The target was a bacterial DUF5615 domain-containing protein.

Target sequence: MLRLLSDENFNGDIVRGLFLRQPDLDLLRVQDVGLRKVDDQEILDWATSNGRILLTHDRATMPDFAYERLSQGQQMSGLFVINDRMPVRQVIDELLLLIDCSEQDEWKGIVLYLPL

Starting antibody Fv, numbered sequentially along each chain: VH: EVQLVQSGAEVKKPGSSVKVSCKASGYTFENYSIHWVRQAPGQGLEWIGEIFAKIDYTKYNQKFKDRATLTVDKSTSTAYMELSSLRSEDTAVYYCAREEDDGYDHAFLVWGQGTLVTVSS VL: DIQMTQSPSSVSASVGDRVTITCKASQSISNYLAWYQQKPGKSPKLLIYKTNTLASGVPSRFSDSGSGTDFTLTISSLQPEDFATYFCQQADDYPWTFGGGTKVEIK

This is the structural model for those sequences.
Amino acid sequence: MLRLLSDENFNGDIVRGLFLRQPDLDLLRVQDVGLRKVDDQEILDWATSNGRILLTHDRATMPDFAYERLSQGQQMSGLFVINDRMPVRQVIDELLLLIDCSEQDEWKGIVLYLPL
Amino acid sequence: EVQLVQSGAEVKKPGSSVKVSCKASGYTFENYSIHWVRQAPGQGLEWIGEIFAKIDYTKYNQKFKDRATLTVDKSTSTAYMELSSLRSEDTAVYYCAREEDDGYDHAFLVWGQGTLVTVSS
Amino acid sequence: DIQMTQSPSSVSASVGDRVTITCKASQSISNYLAWYQQKPGKSPKLLIYKTNTLASGVPSRFSDSGSGTDFTLTISSLQPEDFATYFCQQADDYPWTFGGGTKVEIK
Repeated sequence: MLRLLSDENFNGDIVRGLFLRQPDLDLLRVQDVGLRKVDDQEILDWATSNGRILLTHDRATMPDFAYERLSQGQQMSGLFVINDRMPVRQVIDELLLLIDCSEQDEWKGIVLYLPL
Repeated sequence: EVQLVQSGAEVKKPGSSVKVSCKASGYTFENYSIHWVRQAPGQGLEWIGEIFAKIDYTKYNQKFKDRATLTVDKSTSTAYMELSSLRSEDTAVYYCAREEDDGYDHAFLVWGQGTLVTVSS
Repeated sequence: DIQMTQSPSSVSASVGDRVTITCKASQSISNYLAWYQQKPGKSPKLLIYKTNTLASGVPSRFSDSGSGTDFTLTISSLQPEDFATYFCQQADDYPWTFGGGTKVEIK
């Protein structure tokens, strides 16, 4: 079981599908925790402070911010970068695989790209 | 037993709005989407949109995006569909429906009994 | 939007007949197709979803076949209670769209 945070622009169809398949999923959205319209670096800080893996479609800048944190010796709880052209059903299947088959601490300091 | 019970038939004037309710029972309301589908007399089915209460997620058919509003009341396990700027071609039976239990299979297993909305001058 | 074209628009058949209804999608929908039965004055009833998955309580005389764009619902031996209108629905991509329906009338 993983603890997740999705950013504001993360595809809601994926979040809905994850909850339909796993109703007890520990996923928060940035808009649900008062982080709406907050910059990417602040979102990463919040995710790490709360021990959550961040889900994003932002392959352009979010990975760079994560790597910058790591290069400066800062902690990062994990970043999953999901290709926004990936079929929603495939994203749900691959995320559920990660949720069921991995532990939270495995992802500390890791940037993972989907599709796997 | 999973059930969806809708509000009664309505007669409306052009230009007005209608709000149809759909009360769910027999399952954890916020764990499933409620879909809205309409059927004009003698016609096929047309999907209006869906609402997923757990995360306040809505998705609309683009045809209805500017006139339809989907809401929920979690405390009463009730979904609402409001359609504004009514025209005669909005005369239809409006259904609420719940999808099958598979998180990415969008077939509609449970249907409400339907609410006839008649728009006439 | 994915267009669903259903044929025939109606069919008259006798009890015991094999009835076949076709549904064509304007683009591939893989196997994400559902079939519904609707009797006059009633809400639709799910028969089959994800192609070949029979909904609970649906008689085994109902089956379907197809993938991609061309799909078929078959009633192997028509019964009097099968007088109804049948709709296909694609469940692949938003917005969810339905075929125009096929009315099955018992002679």

All structures and binding outcomes here were computed, not measured.

The first variant, heavy S33A + heavy D105H + light Y94W, sent computed binding up by a large margin over the start. In CDR-L3, light Tyr94 had only grazed the target's Asp13 and Arg16, whereas the larger tryptophan settled against Asp13. In CDR-H1, heavy Ser33 had hydrogen-bonded to target Arg16, and alanine gave that up for faint contact with Arg16 and Leu20. Heavy position 105, in CDR-H3, had no consistent contact as either residue. Elsewhere, heavy Ile55 gained packing against target Arg16 while heavy Glu50 lost it, and heavy Tyr104 gained a hydrogen bond to target Asp93.

The broader indole ring was a plausible contributor, but this variant could not divide the credit among its substitutions. All three were carried forward.

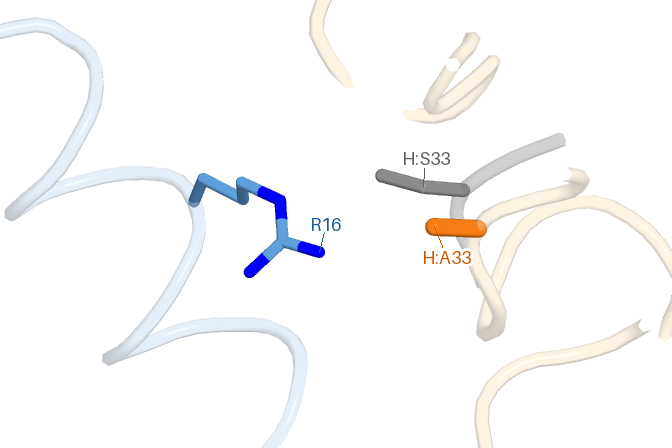
Heavy S33A beside target Arg16, with the old side chain in gray, the new one in orange and the target in blue. The close-ups each come from a single predicted structure, whose polar contacts are dashed; the description keeps to bonds found in a majority of the models.

Heavy F52E + heavy Y57N + heavy D102W had a strongly negative predicted effect relative to the best design so far. No reliable bound arrangement emerged, so only the old contacts offered clues. In CDR-H2, heavy Phe52 had rested against target Arg16, Phe19 and Leu20. Heavy Tyr57 had covered target Gly12, Asp13 and Arg16 and hydrogen-bonded to Asp13. Heavy Asp102, in CDR-H3, had merely brushed target Arg21. Trading two aromatic rings for smaller polar groups probably removed much of the cover on that target helix, although the new tryptophan could also have interfered.

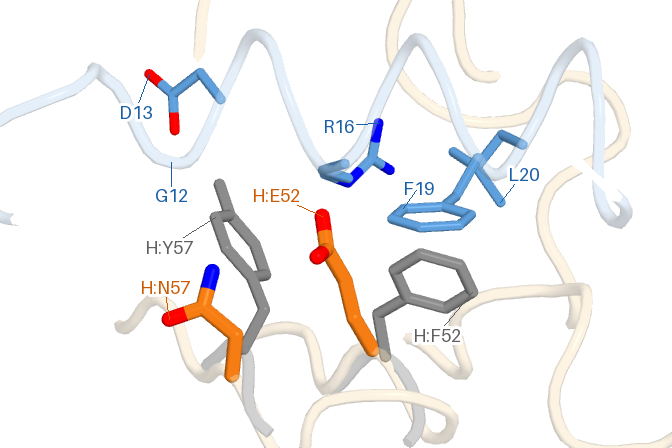
Heavy F52E and heavy Y57N, overlaid on the earlier design's pose, with target Gly12, Asp13, Arg16, Phe19 and Leu20.

With heavy A33F + heavy F52D + heavy K59R, computed binding went down sharply, and the complex could not be modelled with confidence. Aspartate at heavy 52 would have put a charge where phenylalanine had met the target's hydrophobic Phe19 and Leu20. Phenylalanine at heavy 33 may have crowded the space near target Arg16 and Leu20, which alanine had only just reached. Arginine at heavy 59, in CDR-H2, preserved the charge that lysine had used to pair with target Asp13, so it looked the mildest on chemical grounds. None of the three was kept.

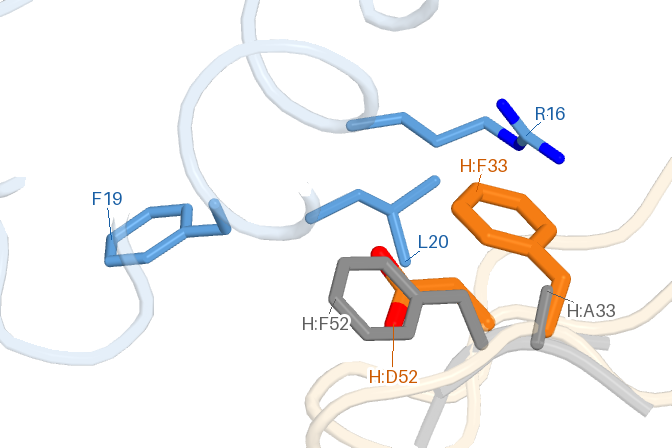
Heavy F52D and heavy A33F, placed on the earlier design's pose, near target Arg16, Phe19 and Leu20.

Light Y32F left computed binding essentially unchanged. This CDR-L1 residue lay against target Arg89 as tyrosine and still did as phenylalanine. Aromatic faces pair well with arginine, and the result suggested that the hydroxyl added little here. The best design so far retained its tyrosine.

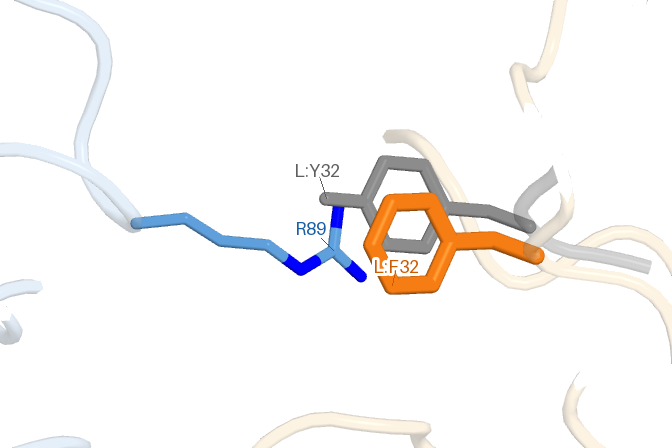
Light Y32F next to target Arg89.

The single substitution heavy K59E was expected to reduce affinity greatly. Heavy Lys59 had formed a salt bridge with target Asp13, and with glutamate there was no trustworthy placement of the antibody. The likely reason was that reversing the charge turned an attraction into a repulsion between carboxylates. Because nothing else changed, the loss could be assigned to this position, and lysine stayed.

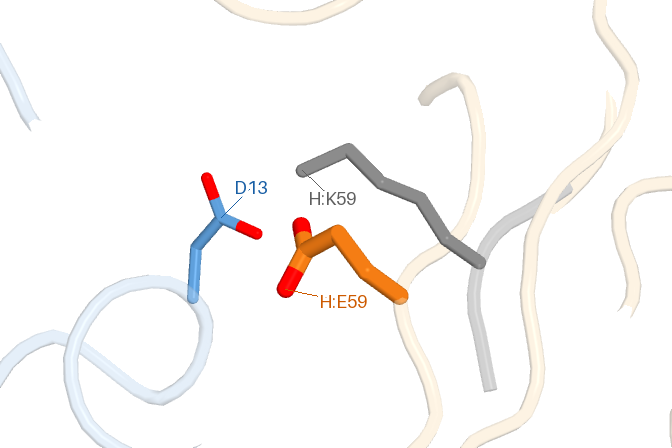
Heavy K59E and target Asp13.

For heavy E99Q, the predicted effect was positive. Heavy Glu99, in CDR-H3, had made a salt bridge with target Arg16, and glutamine made a hydrogen bond to the same residue. A salt bridge is not automatically the better option, since a charged group pays more to shed its water than an amide does. With heavy Glu50 already pairing with that arginine, a charge at heavy 99 may not have repaid the cost, though the contacts alone did not establish this. The variant became the best design so far.

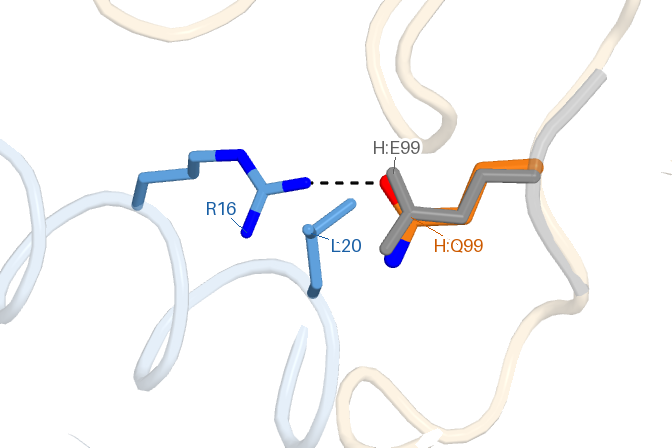
Heavy E99Q with target Arg16 and Leu20.

Heavy E30S + heavy Q99E + light A91Y was expected to hurt binding. Heavy position 30, in CDR-H1, made no lasting contact before or after. Glutamate at heavy 99 restored the salt bridge with target Arg16, light 91 in CDR-L3 kept its backbone hydrogen bond to target Arg89, and heavy His105 picked up packing against target Arg21. On paper those contacts looked no poorer, so they did not explain the decline. Undoing the favorable glutamine probably contributed, but the other substitutions could have as well, and the set was dropped.

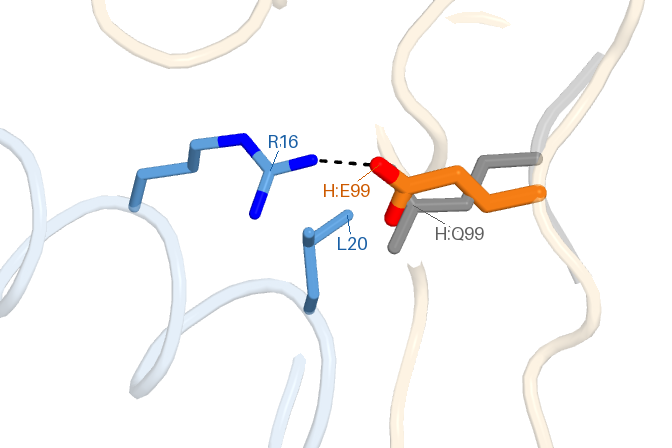
Heavy Q99E beside target Arg16 and Leu20.

Computed binding went down steeply for heavy Y57R + light A91W + light D92E, which yielded no dependable model of the complex. Arginine removed the heavy Tyr57 ring that had lain across target Gly12, Asp13 and Arg16, along with its hydrogen bond to Asp13. Light Ala91 and Asp92 had both held target Arg89 through backbone hydrogen bonds, with Asp92 adding a salt bridge. A bulky tryptophan and a longer acid might have disturbed that part of CDR-L3. Either patch could have been responsible, and the variant was set aside.

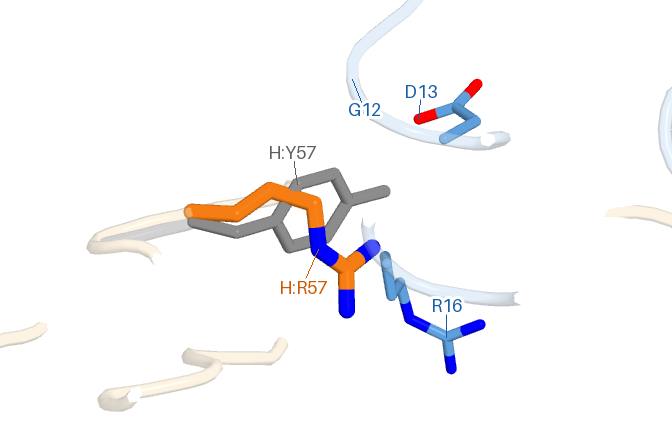
Heavy Y57R, superimposed on the earlier design's pose, with target Gly12, Asp13 and Arg16.

Light Y32V had a negative predicted effect. Where tyrosine had leaned on target Arg89, valine made no persistent contact with the target. Taken with the neutral phenylalanine result, this implied that being hydrophobic was not enough at light 32, and that the reach and flat face of a ring were what counted.

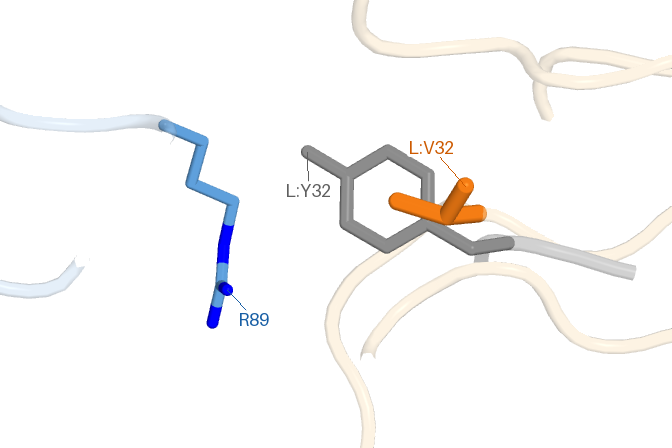
Light Y32V shown with target Arg89.

Heavy A33V was expected neither to help nor to hurt appreciably. Valine packed against target Leu20, which alanine had only skimmed, but heavy Asn31 in the same loop lost its contact with target Pro23. The gain and loss may have cancelled, a reason to check the neighbors whenever a side chain grows. Alanine remained in place.

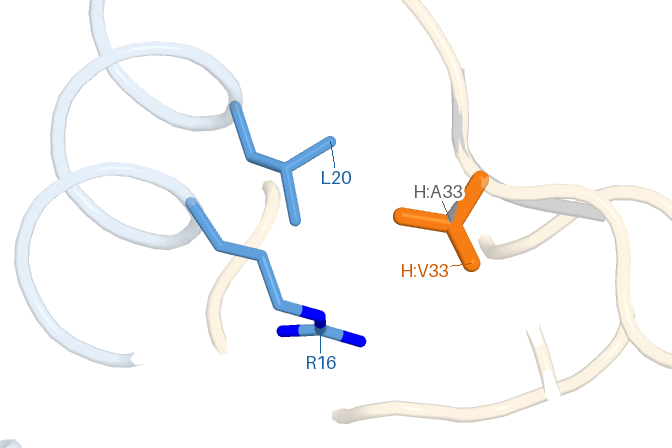
Heavy A33V near target Arg16 and Leu20.

Light W94S brought computed binding down a long way. In the best design so far, light Trp94 lay against both Asp13 and Arg16 of the target. Serine held no stable contact, and heavy Tyr57 also lost its packing against target Asp13. The indole therefore seemed both to cover the helix and to support the fit of the heavy chain beside it. This showed the value of tryptophan over serine, though not how much it had added over the original tyrosine. Tryptophan was kept.

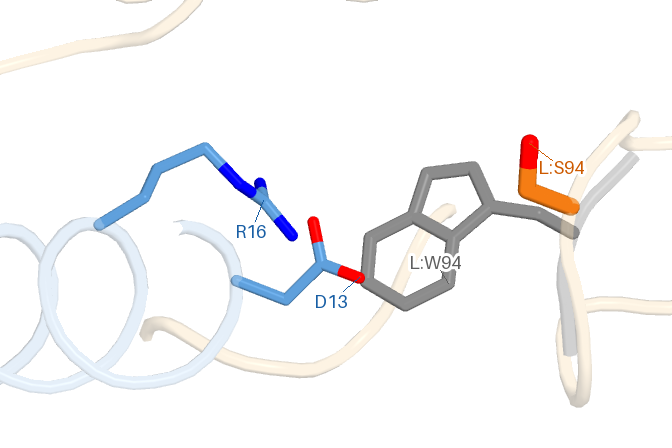
Light W94S with target Asp13 and Arg16.

Light Y32D was expected to reduce affinity. Aspartate replaced the ring's packing with a salt bridge to target Arg89, while light Asp92 lost its backbone hydrogen bond to that arginine. The new charge pair apparently did not make up for what was lost. Both nonaromatic replacements at light 32 had thus fared worse than tyrosine, which stayed.

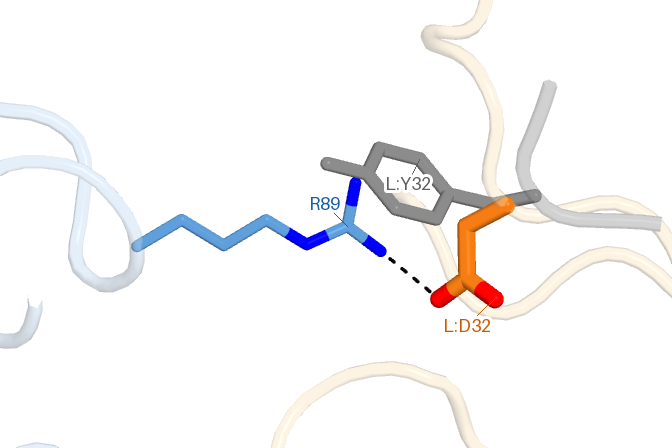
Light Y32D beside target Arg89.

The predicted effect of heavy Y104F was about neutral. In the best design so far, this CDR-H3 tyrosine hydrogen-bonded to target Arg21 and Asp93 and packed against Arg21 and Arg89. Phenylalanine lost those hydrogen bonds, but kept the packing and extended it to target Ile92 and Asp93. The backbone hydrogen bond to target Arg89 survived. Either the extra packing offset the missing hydroxyl or the hydroxyl had been worth little. The substitution was not adopted.

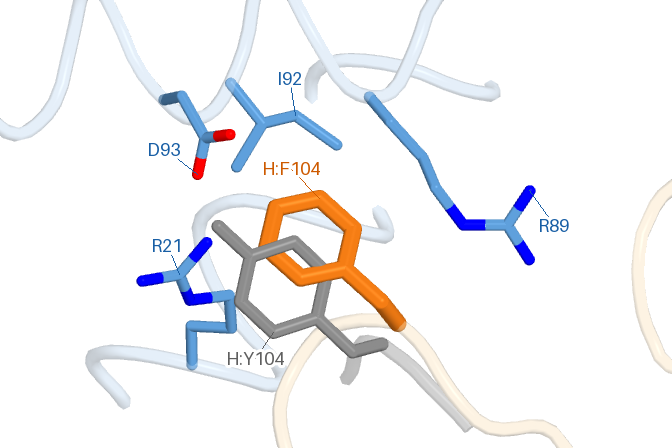
Heavy Y104F among target Arg21, Arg89, Ile92 and Asp93.

With light A91Y alone, computed binding went down. The backbone hydrogen bond to target Arg89 was present with either residue, so the contacts gave no explanation. The larger side chain may have fitted poorly among the antibody's own loops. Alanine stayed, and the result suggested that this substitution had shared in the decline of the earlier triple variant containing it.

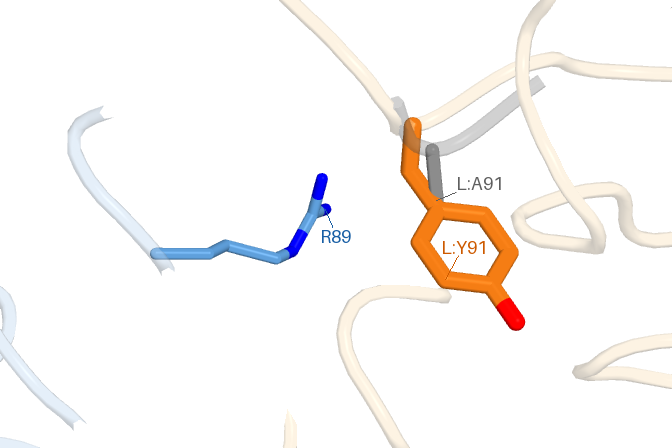
Light A91Y and target Arg89.

Heavy F52I + heavy Y57W + heavy H106W was expected to hurt binding severely, and its position on the target was uncertain. Isoleucine removed the flat ring that had faced target Arg16, Phe19 and Leu20. Tryptophan at heavy 57 lacked tyrosine's hydroxyl for target Asp13 and needed more room over Gly12. In CDR-H3, another tryptophan replaced heavy His106, which had hydrogen-bonded to target Arg16. All three sites bordered that arginine, so a poor steric fit around it was plausible, but no single substitution could be blamed. None was carried forward.

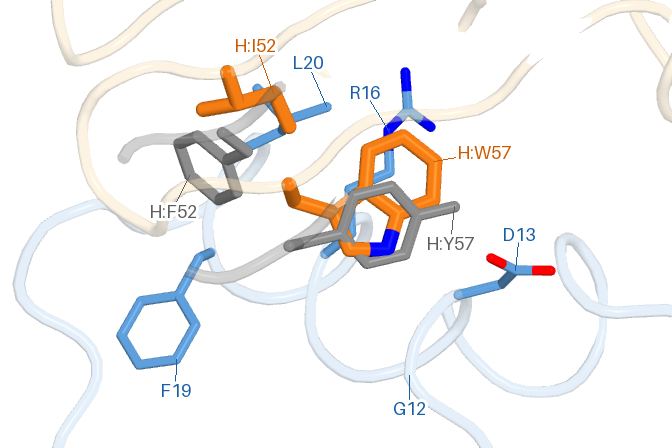
Heavy Y57W and heavy F52I with target Gly12, Asp13, Arg16, Phe19 and Leu20.

Heavy H106D was expected to enhance affinity. Histidine had offered a hydrogen bond to target Arg16, whereas aspartate formed salt bridges with both Arg16 and Arg89. Heavy Gln99 lost its own hydrogen bond to Arg16 in the process. A carboxylate placed between two arginines probably repaid its desolvation better than those at heavy 99 or light 32, which had each paired with only one of them. This substitution was kept.

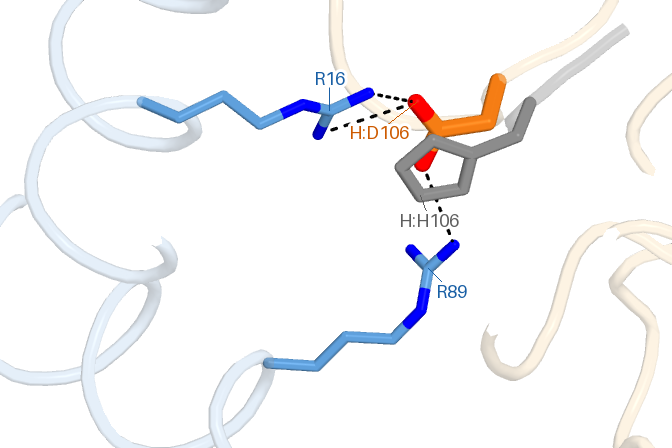
Heavy H106D with target Arg16 and Arg89.

The best design overall carried heavy S33A + heavy E99Q + heavy D105H + heavy H106D + light Y94W, and its computed binding was far above that of the start.

Final sequence: VH: EVQLVQSGAEVKKPGSSVKVSCKASGYTFENYAIHWVRQAPGQGLEWIGEIFAKIDYTKYNQKFKDRATLTVDKSTSTAYMELSSLRSEDTAVYYCARQEDDGYHDAFLVWGQGTLVTVSS VL: DIQMTQSPSSVSASVGDRVTITCKASQSISNYLAWYQQKPGKSPKLLIYKTNTLASGVPSRFSDSGSGTDFTLTISSLQPEDFATYFCQQADDWPWTFGGGTKVEIK

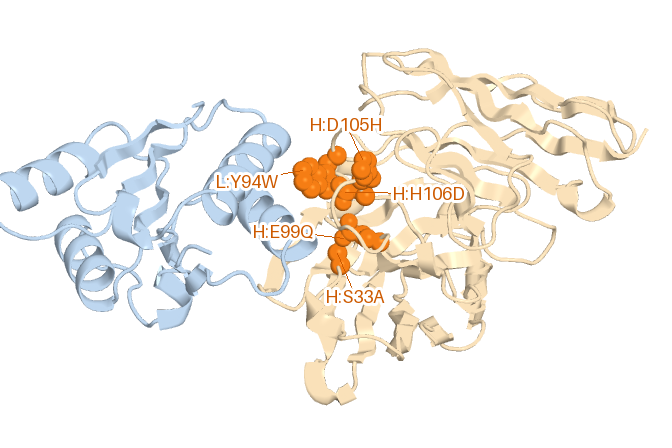
The whole final complex, with the target in pale blue, the antibody in pale orange and the side chains that differ from the start as orange spheres.

On this target, the predictions favored aromatic cover over the helix bearing Asp13, Arg16, Phe19 and Leu20, supplied by heavy Phe52, heavy Tyr57 and light Trp94, with heavy Ile55 packing alongside. The evidence was most direct for light Trp94, since the two heavy-chain rings were changed only in combinations and Ile55 was never varied. Around target Arg89, they favored a ring at light 32 and alanine over tyrosine at light 91. Tyrosine and phenylalanine served about equally at light 32 and heavy 104, as did alanine and valine at heavy 33.

They also favored carefully placed charges: lysine at heavy 59 opposite target Asp13, aspartate at heavy 106 between target Arg16 and Arg89, and neutral glutamine at heavy 99, with heavy Glu50 remaining paired to Arg16. The changes to avoid, by these predictions, were an acid at heavy 59, small residues in place of the interface rings, bulk at light 91, and giving up aromatic packing merely to gain another salt bridge.